The target was 5-hydroxyisourate hydrolase, a mammalian enzyme of uric acid breakdown. The site centred on its C-terminal β-strand, which offers backbone groups for pairing with another strand, and took in neighbouring aliphatic and aromatic side chains. None of the binders described here was made or assayed, and all structures and effects on binding are predictions.

Target sequence: MESGSSPLTTHVLDTTSGLPAGGLGLHLSQLTGLGQQWTELKKSHTDMDGRCPGLLKPGQLQPGTYKLSFDTEGYWKKRGQESFYPYIEVVFTITNESQKFHVPLLLSPWSYTTYRGS

Starting minibinder, 94 residues: SPDEEARRSINRALREAGEPEVRVVSARLEERPEVLIVTLEMEYEGRIYEYVIHAAKGADPNGNQVPASLLLSDRIERIVVSIRGILVSLRRIR

Modelled complex:
Amino acid sequence: MESGSSPLTTHVLDTTSGLPAGGLGLHLSQLTGLGQQWTELKKSHTDMDGRCPGLLKPGQLQPGTYKLSFDTEGYWKKRGQESFYPYIEVVFTITNESQKFHVPLLLSPWSYTTYRGS
Amino acid sequence: SPDEEARRSINRALREAGEPEVRVVSARLEERPEVLIVTLEMEYEGRIYEYVIHAAKGADPNGNQVPASLLLSDRIERIVVSIRGILVSLRRIR
């Protein structure tokens, strides 16, 4: 699935290396059950380019509150690196399902950055 | 204000570090017991980016404790280093 056609994308960069963060475990959840429960929609890993193709298929995006959870402790442990955050969660709300959403993460052992471009 | 002073200081430090193509339009600092949260709006190559940096306090990249009395100038320097790393990463993914 091409990234330009996917309704929800992510891209993770390892700022210590300046390279994509490949093999980072992640899962996508949606708030459901009368707004009381996180329901897992997808569990995956970033590819060699730090992306996760097929996170959602075209037409699957619905208005609602979503969470991307990243297993950053697992990522740093494989690299023999001590880190501060055992995992990182990015929570966001989608109100217009016809738009595409990009949720980037810039990752380091003691900090993380999210950003939104125009 | 503290936020406006941070904005000016970060911009000055960015220019001194040789990154004149980046301009911080606004900055907001939120200090919590173990985390410093820095929200920046940055203009780069004609676009506005909002960056939210969550930096652990009390440890450097090597895992050593950082004194609680870390000076503002040292915090600005660490923020600039983070921005430079972000710029390298942005240039690679574009």
């Amino acid at each position: 699935m091409e990234s330009g056609s996917s309704p929800l994308t992510t891209h993770v960069l390892d700022t210590t290396s300046g390279l994509p963060a490949g093999g980072l475990g992640l899962h996508l959840s949606q708030l459901t059950g009368l707004g009381q429960q996180w329901t897992e929609l997808k569990k995956s890993h970033t590819d060699m380019d730090g992306r996760c193709p097929g996170l959602l298929k075209p037409g699957q995006l619905q208005p609602g509150t979503y969470k991307l959870s990243f297993d950053t402790e697992g990522y740093w442990k494989k690299r023999g690196q001590e880190s501060f955050y055992p995992y990182i969660e990015v929570v966001f709300t989608i109100t217009n399902e016809s738009q595409k959403f990009h949720v980037p993460l810039l990752l380091s052992p003691w900090s993380y950055t999210t950003y939104r471009g125009s | 204000s503290p936020d406006e002073e941070a904005r000016r200081s970060i911009n000055r430090a960015l220019r001194e570090a040789g990154e004149p193509e980046v301009r911080v339009v606004s900055a907001r600092l939120e200090e919590r017991p173990e985390v410093l949260i820095v929200t920046l709006e940055m203009e780069y190559e004609g676009r506005i980016y909002e960056y939210v940096i969550h930096a652990a306090k009390g440890a450097d990249p090597n895992g050593n404790q950082v004194p609680a009395s870390l000076l503002l100038s040292d915090r600005i320097e660490r923020i600039v280093v983070s921005i430079r790393g972000i710029l390298v990463s942005l240039r690679r993914i574009r």

In the starting design, strand 3 of the binder paired with the target strand. Binder Ile48, Glu50, Val52, His54 and Ala56 made backbone hydrogen bonds with target Ser118, Arg116, Thr114, Tyr112 and Trp110, respectively. Binder Tyr49, Tyr51 and Ile53 lay over target Gly117, Tyr115 and Thr113, while Ile86 in binder helix 2 met target Leu106 and Thr113. Each candidate was derived from, and compared with, the best design so far, termed the parent.

The first candidate combined E50Q and G63F and was predicted to be deleterious. Binder Glu50 had paired with the backbone of target Arg116, whereas Gly63, in a loop, had no lasting contact. The candidate could not be placed reliably on the target. Losing a negative charge near the arginine or stiffening the loop might each have contributed.

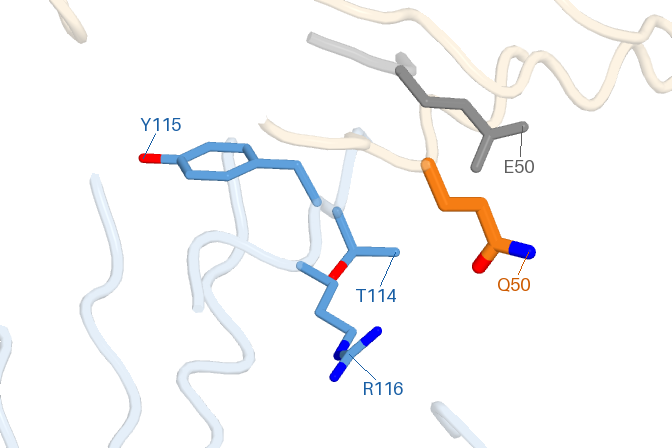
E50Q with target Thr114, Tyr115 and Arg116, showing the old side chain in gray, the new one in orange and target residues in blue. Each close-up shows one of several predicted models, with close polar atoms joined by dashes; the description keeps to bonds found in a majority of the models.

Together, I48T and G85F were predicted to be beneficial. In strand 3, Thr48 lost the backbone bond to target Ser118 and only grazed the target's C-terminus. In helix 2, Phe85 rested against target Leu106, where glycine had made no stable contact, and Val35 in binder strand 2 gained packing against target Phe84. Added hydrophobic contact was a plausible cause, although neither substitution was tried alone. This candidate became the parent.

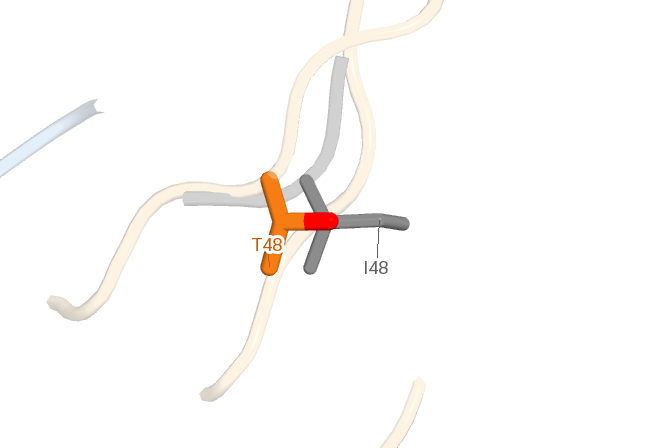
I48T, with the old binder superposed on the new pose and no target residue near enough to draw.

H54W with S89Q was predicted to be strongly deleterious. Binder His54 had packed against target Tyr112 and bonded through its backbone to target Ser111 and Tyr112, while Ser89 in helix 2 had no consistent partner. No dependable complex emerged, perhaps because the indole fitted poorly beside the tyrosine.

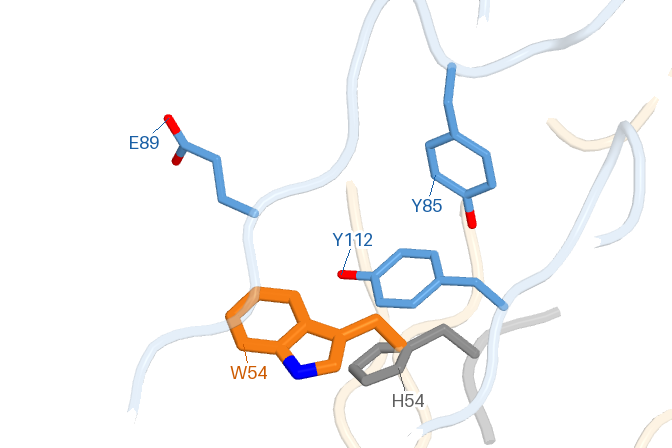
H54W with target Tyr85, Glu89 and Tyr112.

A strongly deleterious effect was also predicted for A56W with I86Y. Binder Ala56 had nestled against target Phe84 and Trp110, and binder Ile86 against target Tyr115. The new binding mode was uncertain, and either larger side chain could have crowded these aromatic rings.

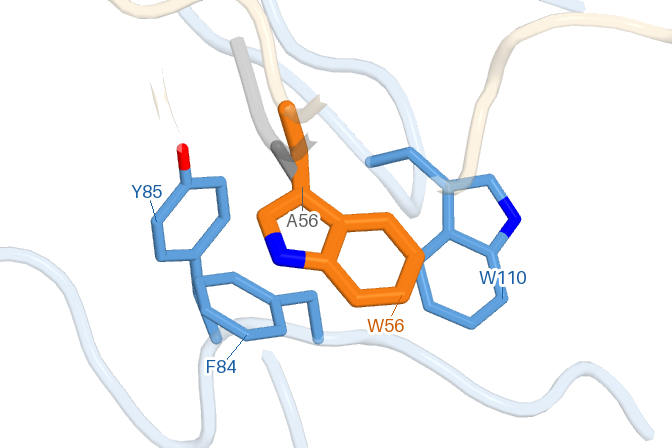
A56W with target Phe84, Tyr85 and Trp110.

The candidate bearing H54T and I86E was predicted to be severely deleterious. It had no well-defined position on the target. Threonine removed the ring that had met target Tyr112, and glutamate put a charge where isoleucine had covered target Tyr115, so either could have undermined the packing.

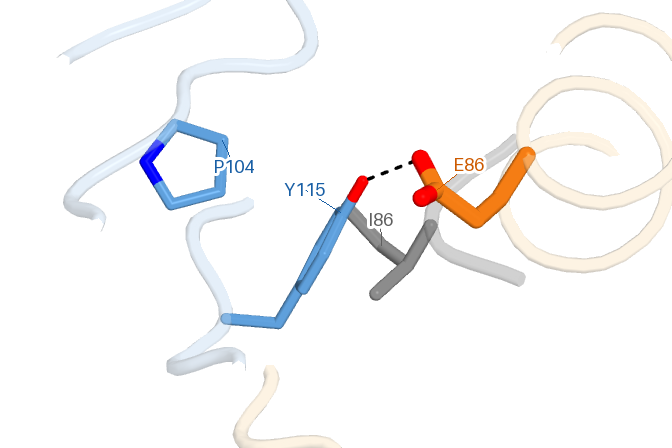
I86E with target Pro104 and Tyr115.

For A56S with L90E, the predicted effect was deleterious. The methyl group of binder Ala56 had lain against target Phe84 and Trp110, and Leu90 in helix 2 had brushed target Tyr115. The new contacts could not be assigned, but both substitutions brought polar groups to aromatic surfaces, where shedding water may have been costly.

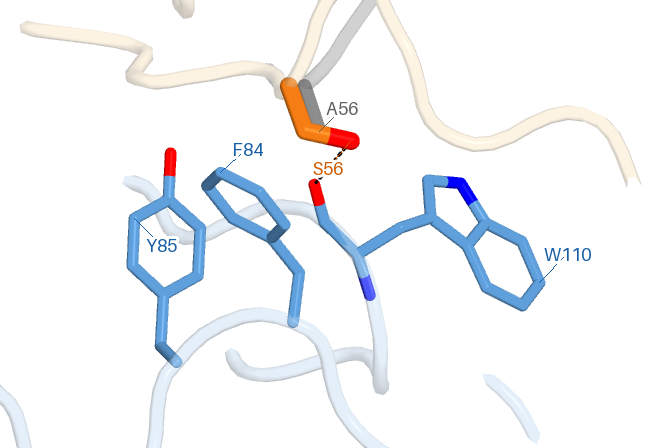
A56S with target Phe84, Tyr85 and Trp110.

The single substitution R94S was predicted to be neutral. Arg94, at the binder's C-terminus, had been close to the like charge of target Arg51, and serine made no persistent contact. Any repulsion relieved at this chain end apparently mattered little, and the parent was retained.

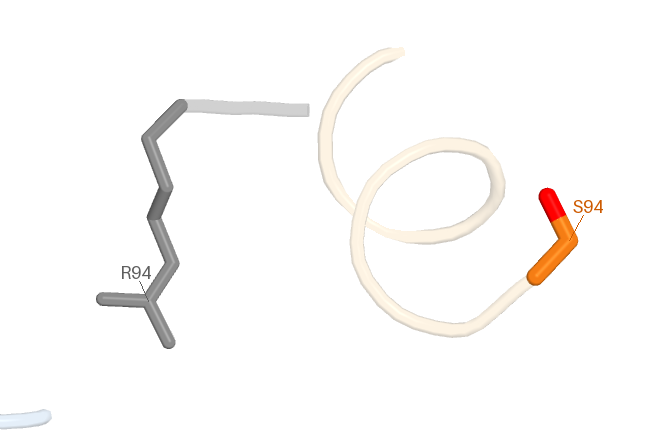
R94S, with the old binder superposed on the new pose and no target residue within drawing range.

Combining A55I with F85Y was predicted to be highly deleterious. Ala55 in binder strand 3 had lightly touched target Tyr85, Trp110 and Ser111, and binder Phe85 had covered target Leu106. The candidate lacked a credible bound arrangement. A branched side chain may have crowded the paired strands, or the added hydroxyl may have been ill suited to a nonpolar contact.

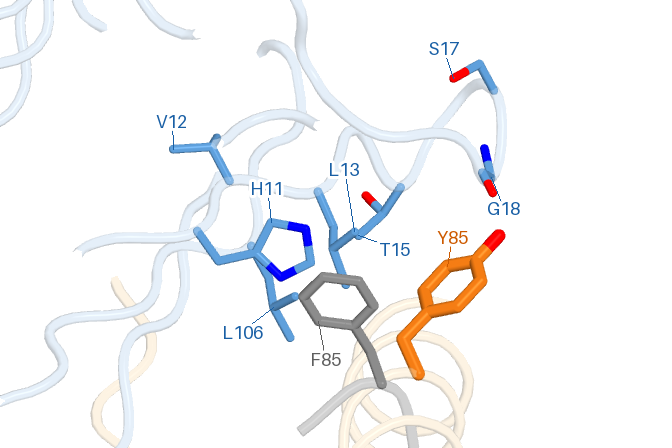
F85Y with target residues including His11, Leu13, Thr15, Gly18 and Leu106.

A13S had a neutral predicted effect and was not carried forward. Neither alanine nor serine at this position in binder helix 1 engaged the target steadily, consistent with the lack of change.

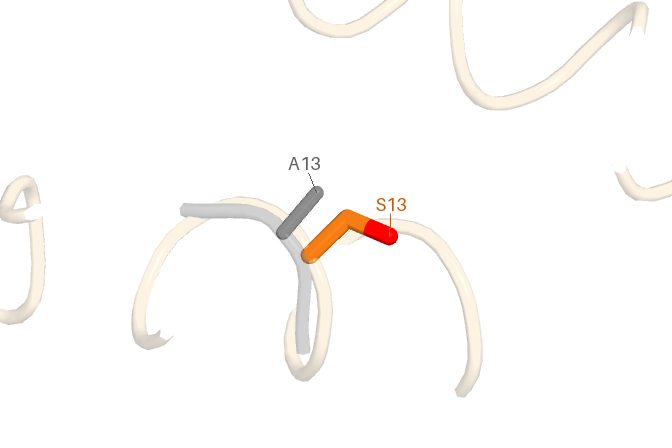
A13S, with no target residue close enough to be shown.

R47G and L90V were jointly predicted to be strongly deleterious. Arg47 in binder strand 3 had only skimmed target Ser118, as binder Leu90 had target Tyr115. The candidate could not be positioned with confidence, and such marginal contacts did not explain so large an effect.

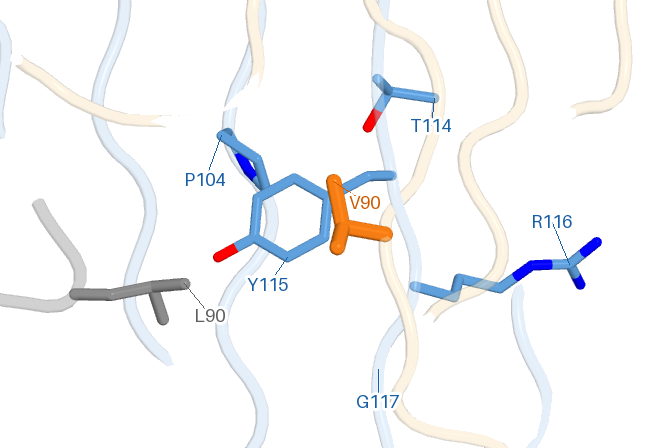
L90V, superposed on the earlier design's pose, with target Pro104 and Thr114 to Gly117.

The adjacent substitutions H54F and A55L were predicted to be severely deleterious. In the parent, these residues had lain along target Trp110 to Tyr112, but no trustworthy complex was obtained for the candidate. Phenylalanine kept a ring without histidine's polar nitrogens, and leucine added bulk; either might have disturbed the strand pairing.

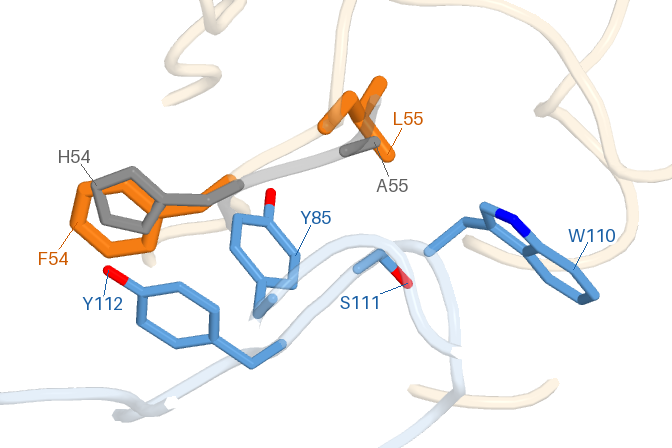
H54F and A55L with target Tyr85, Trp110, Ser111 and Tyr112.

When paired with D60M, H54F again gave a candidate with a strongly deleterious predicted effect. Its binding mode was unresolved. Asp60, in a binder loop, had no regular target contact, which pointed to the loss of histidine beside target Tyr112 without isolating it.

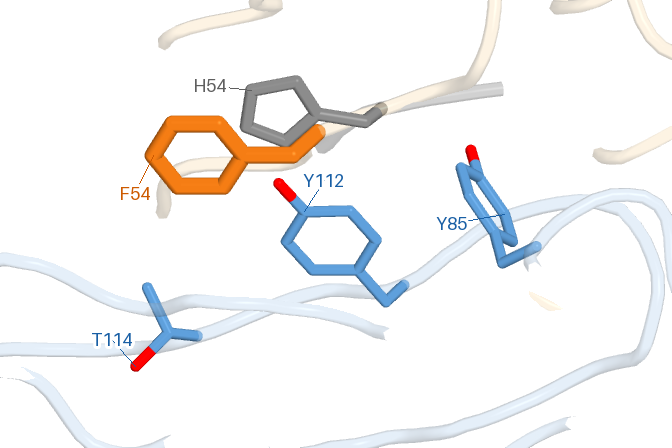
H54F with target Tyr85, Tyr112 and Thr114.

E50D with D60N was predicted to be deleterious. In this parent, binder Glu50 formed a salt bridge with target Arg116 in addition to its backbone bond. The candidate's contacts were uncertain. Aspartate kept the charge but may have been too short to reach the arginine, though an effect of the loop substitution could not be excluded.

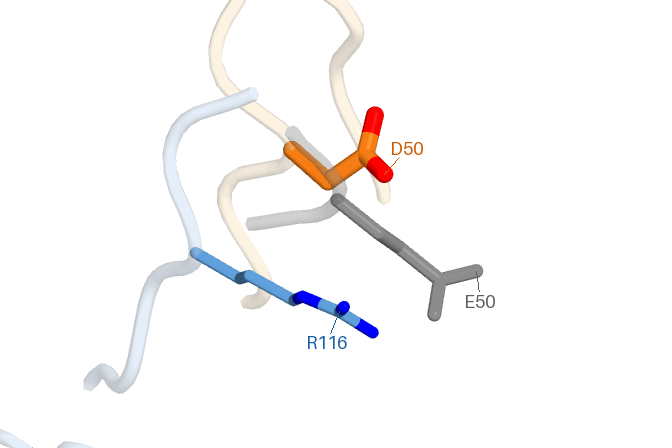
E50D with target Arg116.

The prediction for V35L with H54L was highly deleterious. Binder Val35 had packed against target Phe84 and binder His54 against target Tyr112, and the candidate found no reliable placement. Leucine, although hydrophobic, may have had an unsuitable shape at either position.

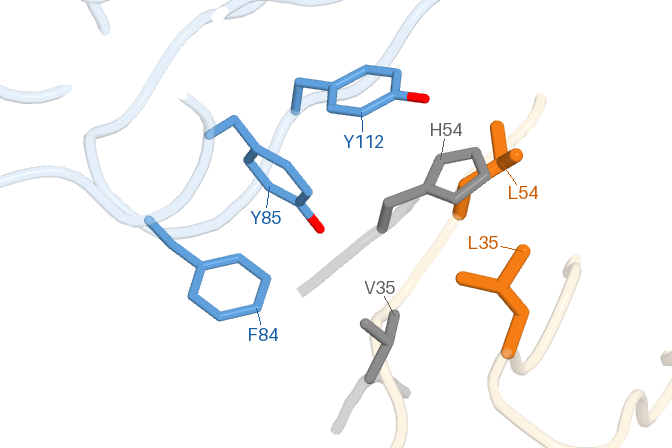
H54L and V35L with target Phe84, Tyr85 and Tyr112.

H54V alone was predicted to be strongly deleterious. It too left the complex poorly defined, and here the effect could be assigned to binder position 54. Valine can make the same backbone bonds, so the histidine side chain beside target Tyr112 appeared to matter. Every aromatic, aliphatic or small polar replacement had occurred in a much poorer candidate, suggesting a need for a compact, polar ring.

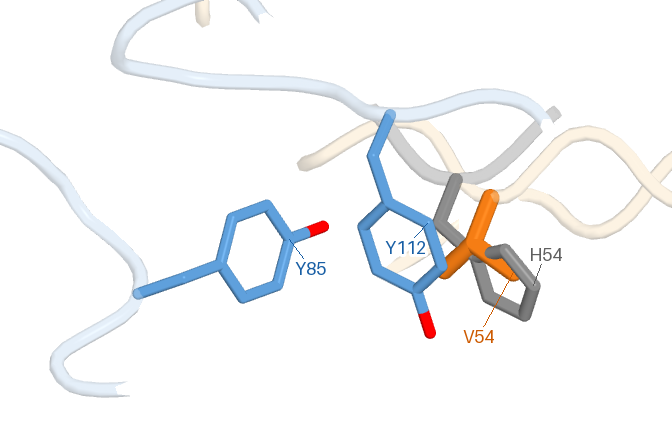
H54V with target Tyr85 and Tyr112.

Y51N with S82N was predicted to be strongly beneficial. Binder Tyr51 had packed against target Thr113, whereas Asn51 made only glancing contact with target Thr114 and Tyr115. In helix 2, Ser82 had scarcely reached target Leu106, but Asn82 both packed against and hydrogen-bonded to target Thr113. The smaller strand residue may have let the helix approach the threonine, although the two contributions were not separated. Both substitutions passed into the new parent.

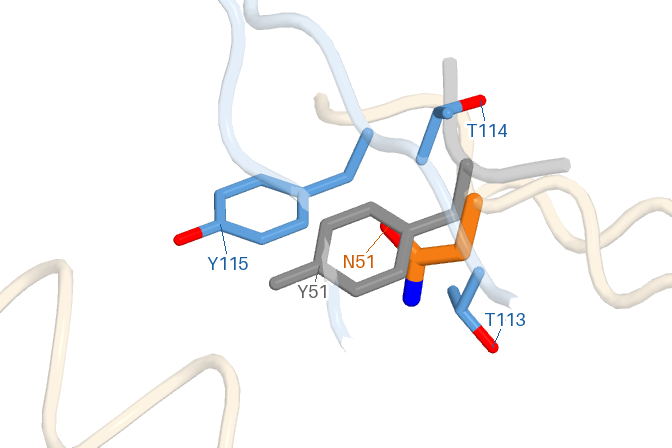
Y51N with target Thr113, Thr114 and Tyr115.

N82Y was predicted to be beneficial and was retained. Binder position 82 exchanged its hydrogen bond and packing with target Thr113 for packing against target Ser111. In the binder loop, Gly63 gained a backbone bond with target Trp110, and Asn64 gained hydrogen bonds to target Thr15 and Ser108. Binder His54 lost its backbone bond to target Ser111, and binder Phe85 lost the parent's contacts with target Leu13 and Gly18. The larger ring may have reseated the binder so that its loop could reach the target.

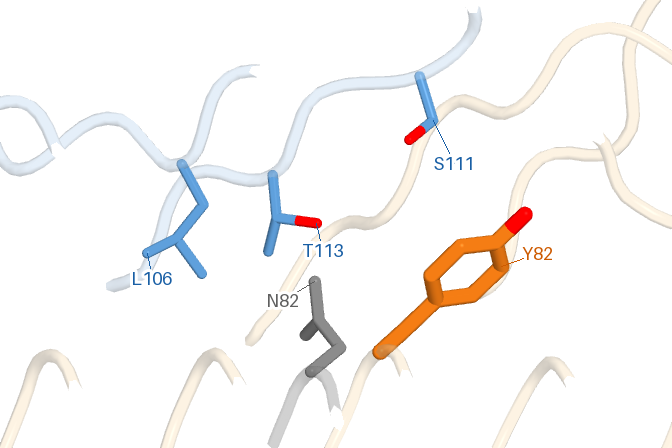
N82Y with target Leu106, Ser111 and Thr113.

This candidate was the best overall, differing from the start by I48T, Y51N, S82Y and G85F. Its interface was modelled with confidence, and the substitutions together were predicted to be strongly beneficial.

Final sequence: SPDEEARRSINRALREAGEPEVRVVSARLEERPEVLIVTLEMEYEGRTYENVIHAAKGADPNGNQVPASLLLSDRIERIVVYIRFILVSLRRIR

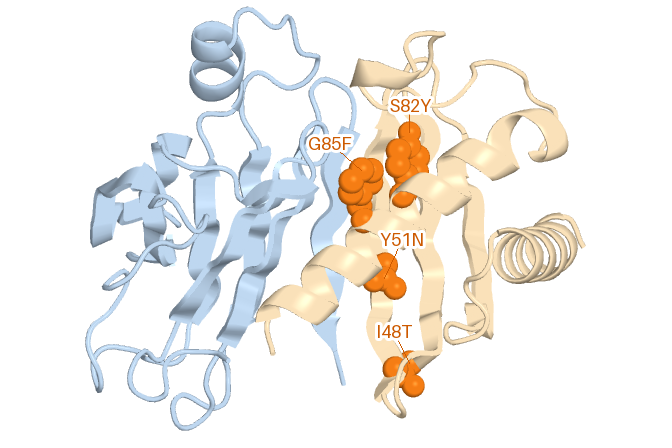
The whole final complex, with the target in pale blue, the binder in pale orange and side chains that differ from the start as orange spheres.

For this target, the predictions favoured a binder strand, residues 48 to 56, paired through its backbone with target Trp110 to Ser118. The clearest side-chain preference was for binder His54 against target Tyr112. Paired substitutions gave more tentative support to glutamate at binder position 50 near target Arg116, alanines at 55 and 56 beside the target's aromatic loops, and a smaller residue than tyrosine at 51.

The favoured design also covered the adjoining surface with helix 2. Binder Tyr82 and Phe85 set aromatic rings against target Ser111 and Thr15, while binder Ile86, Leu90 and Ile93 gave target Tyr115 nonpolar surroundings and binder Ser89 hydrogen-bonded to it. Binder Gly63 and Asn64 added hydrogen bonds from the loop. The predictions disfavoured replacing binder His54 and, less certainly, adding bulk at 55 or 56, shortening or neutralising Glu50, or introducing negative charge at 86 or 90.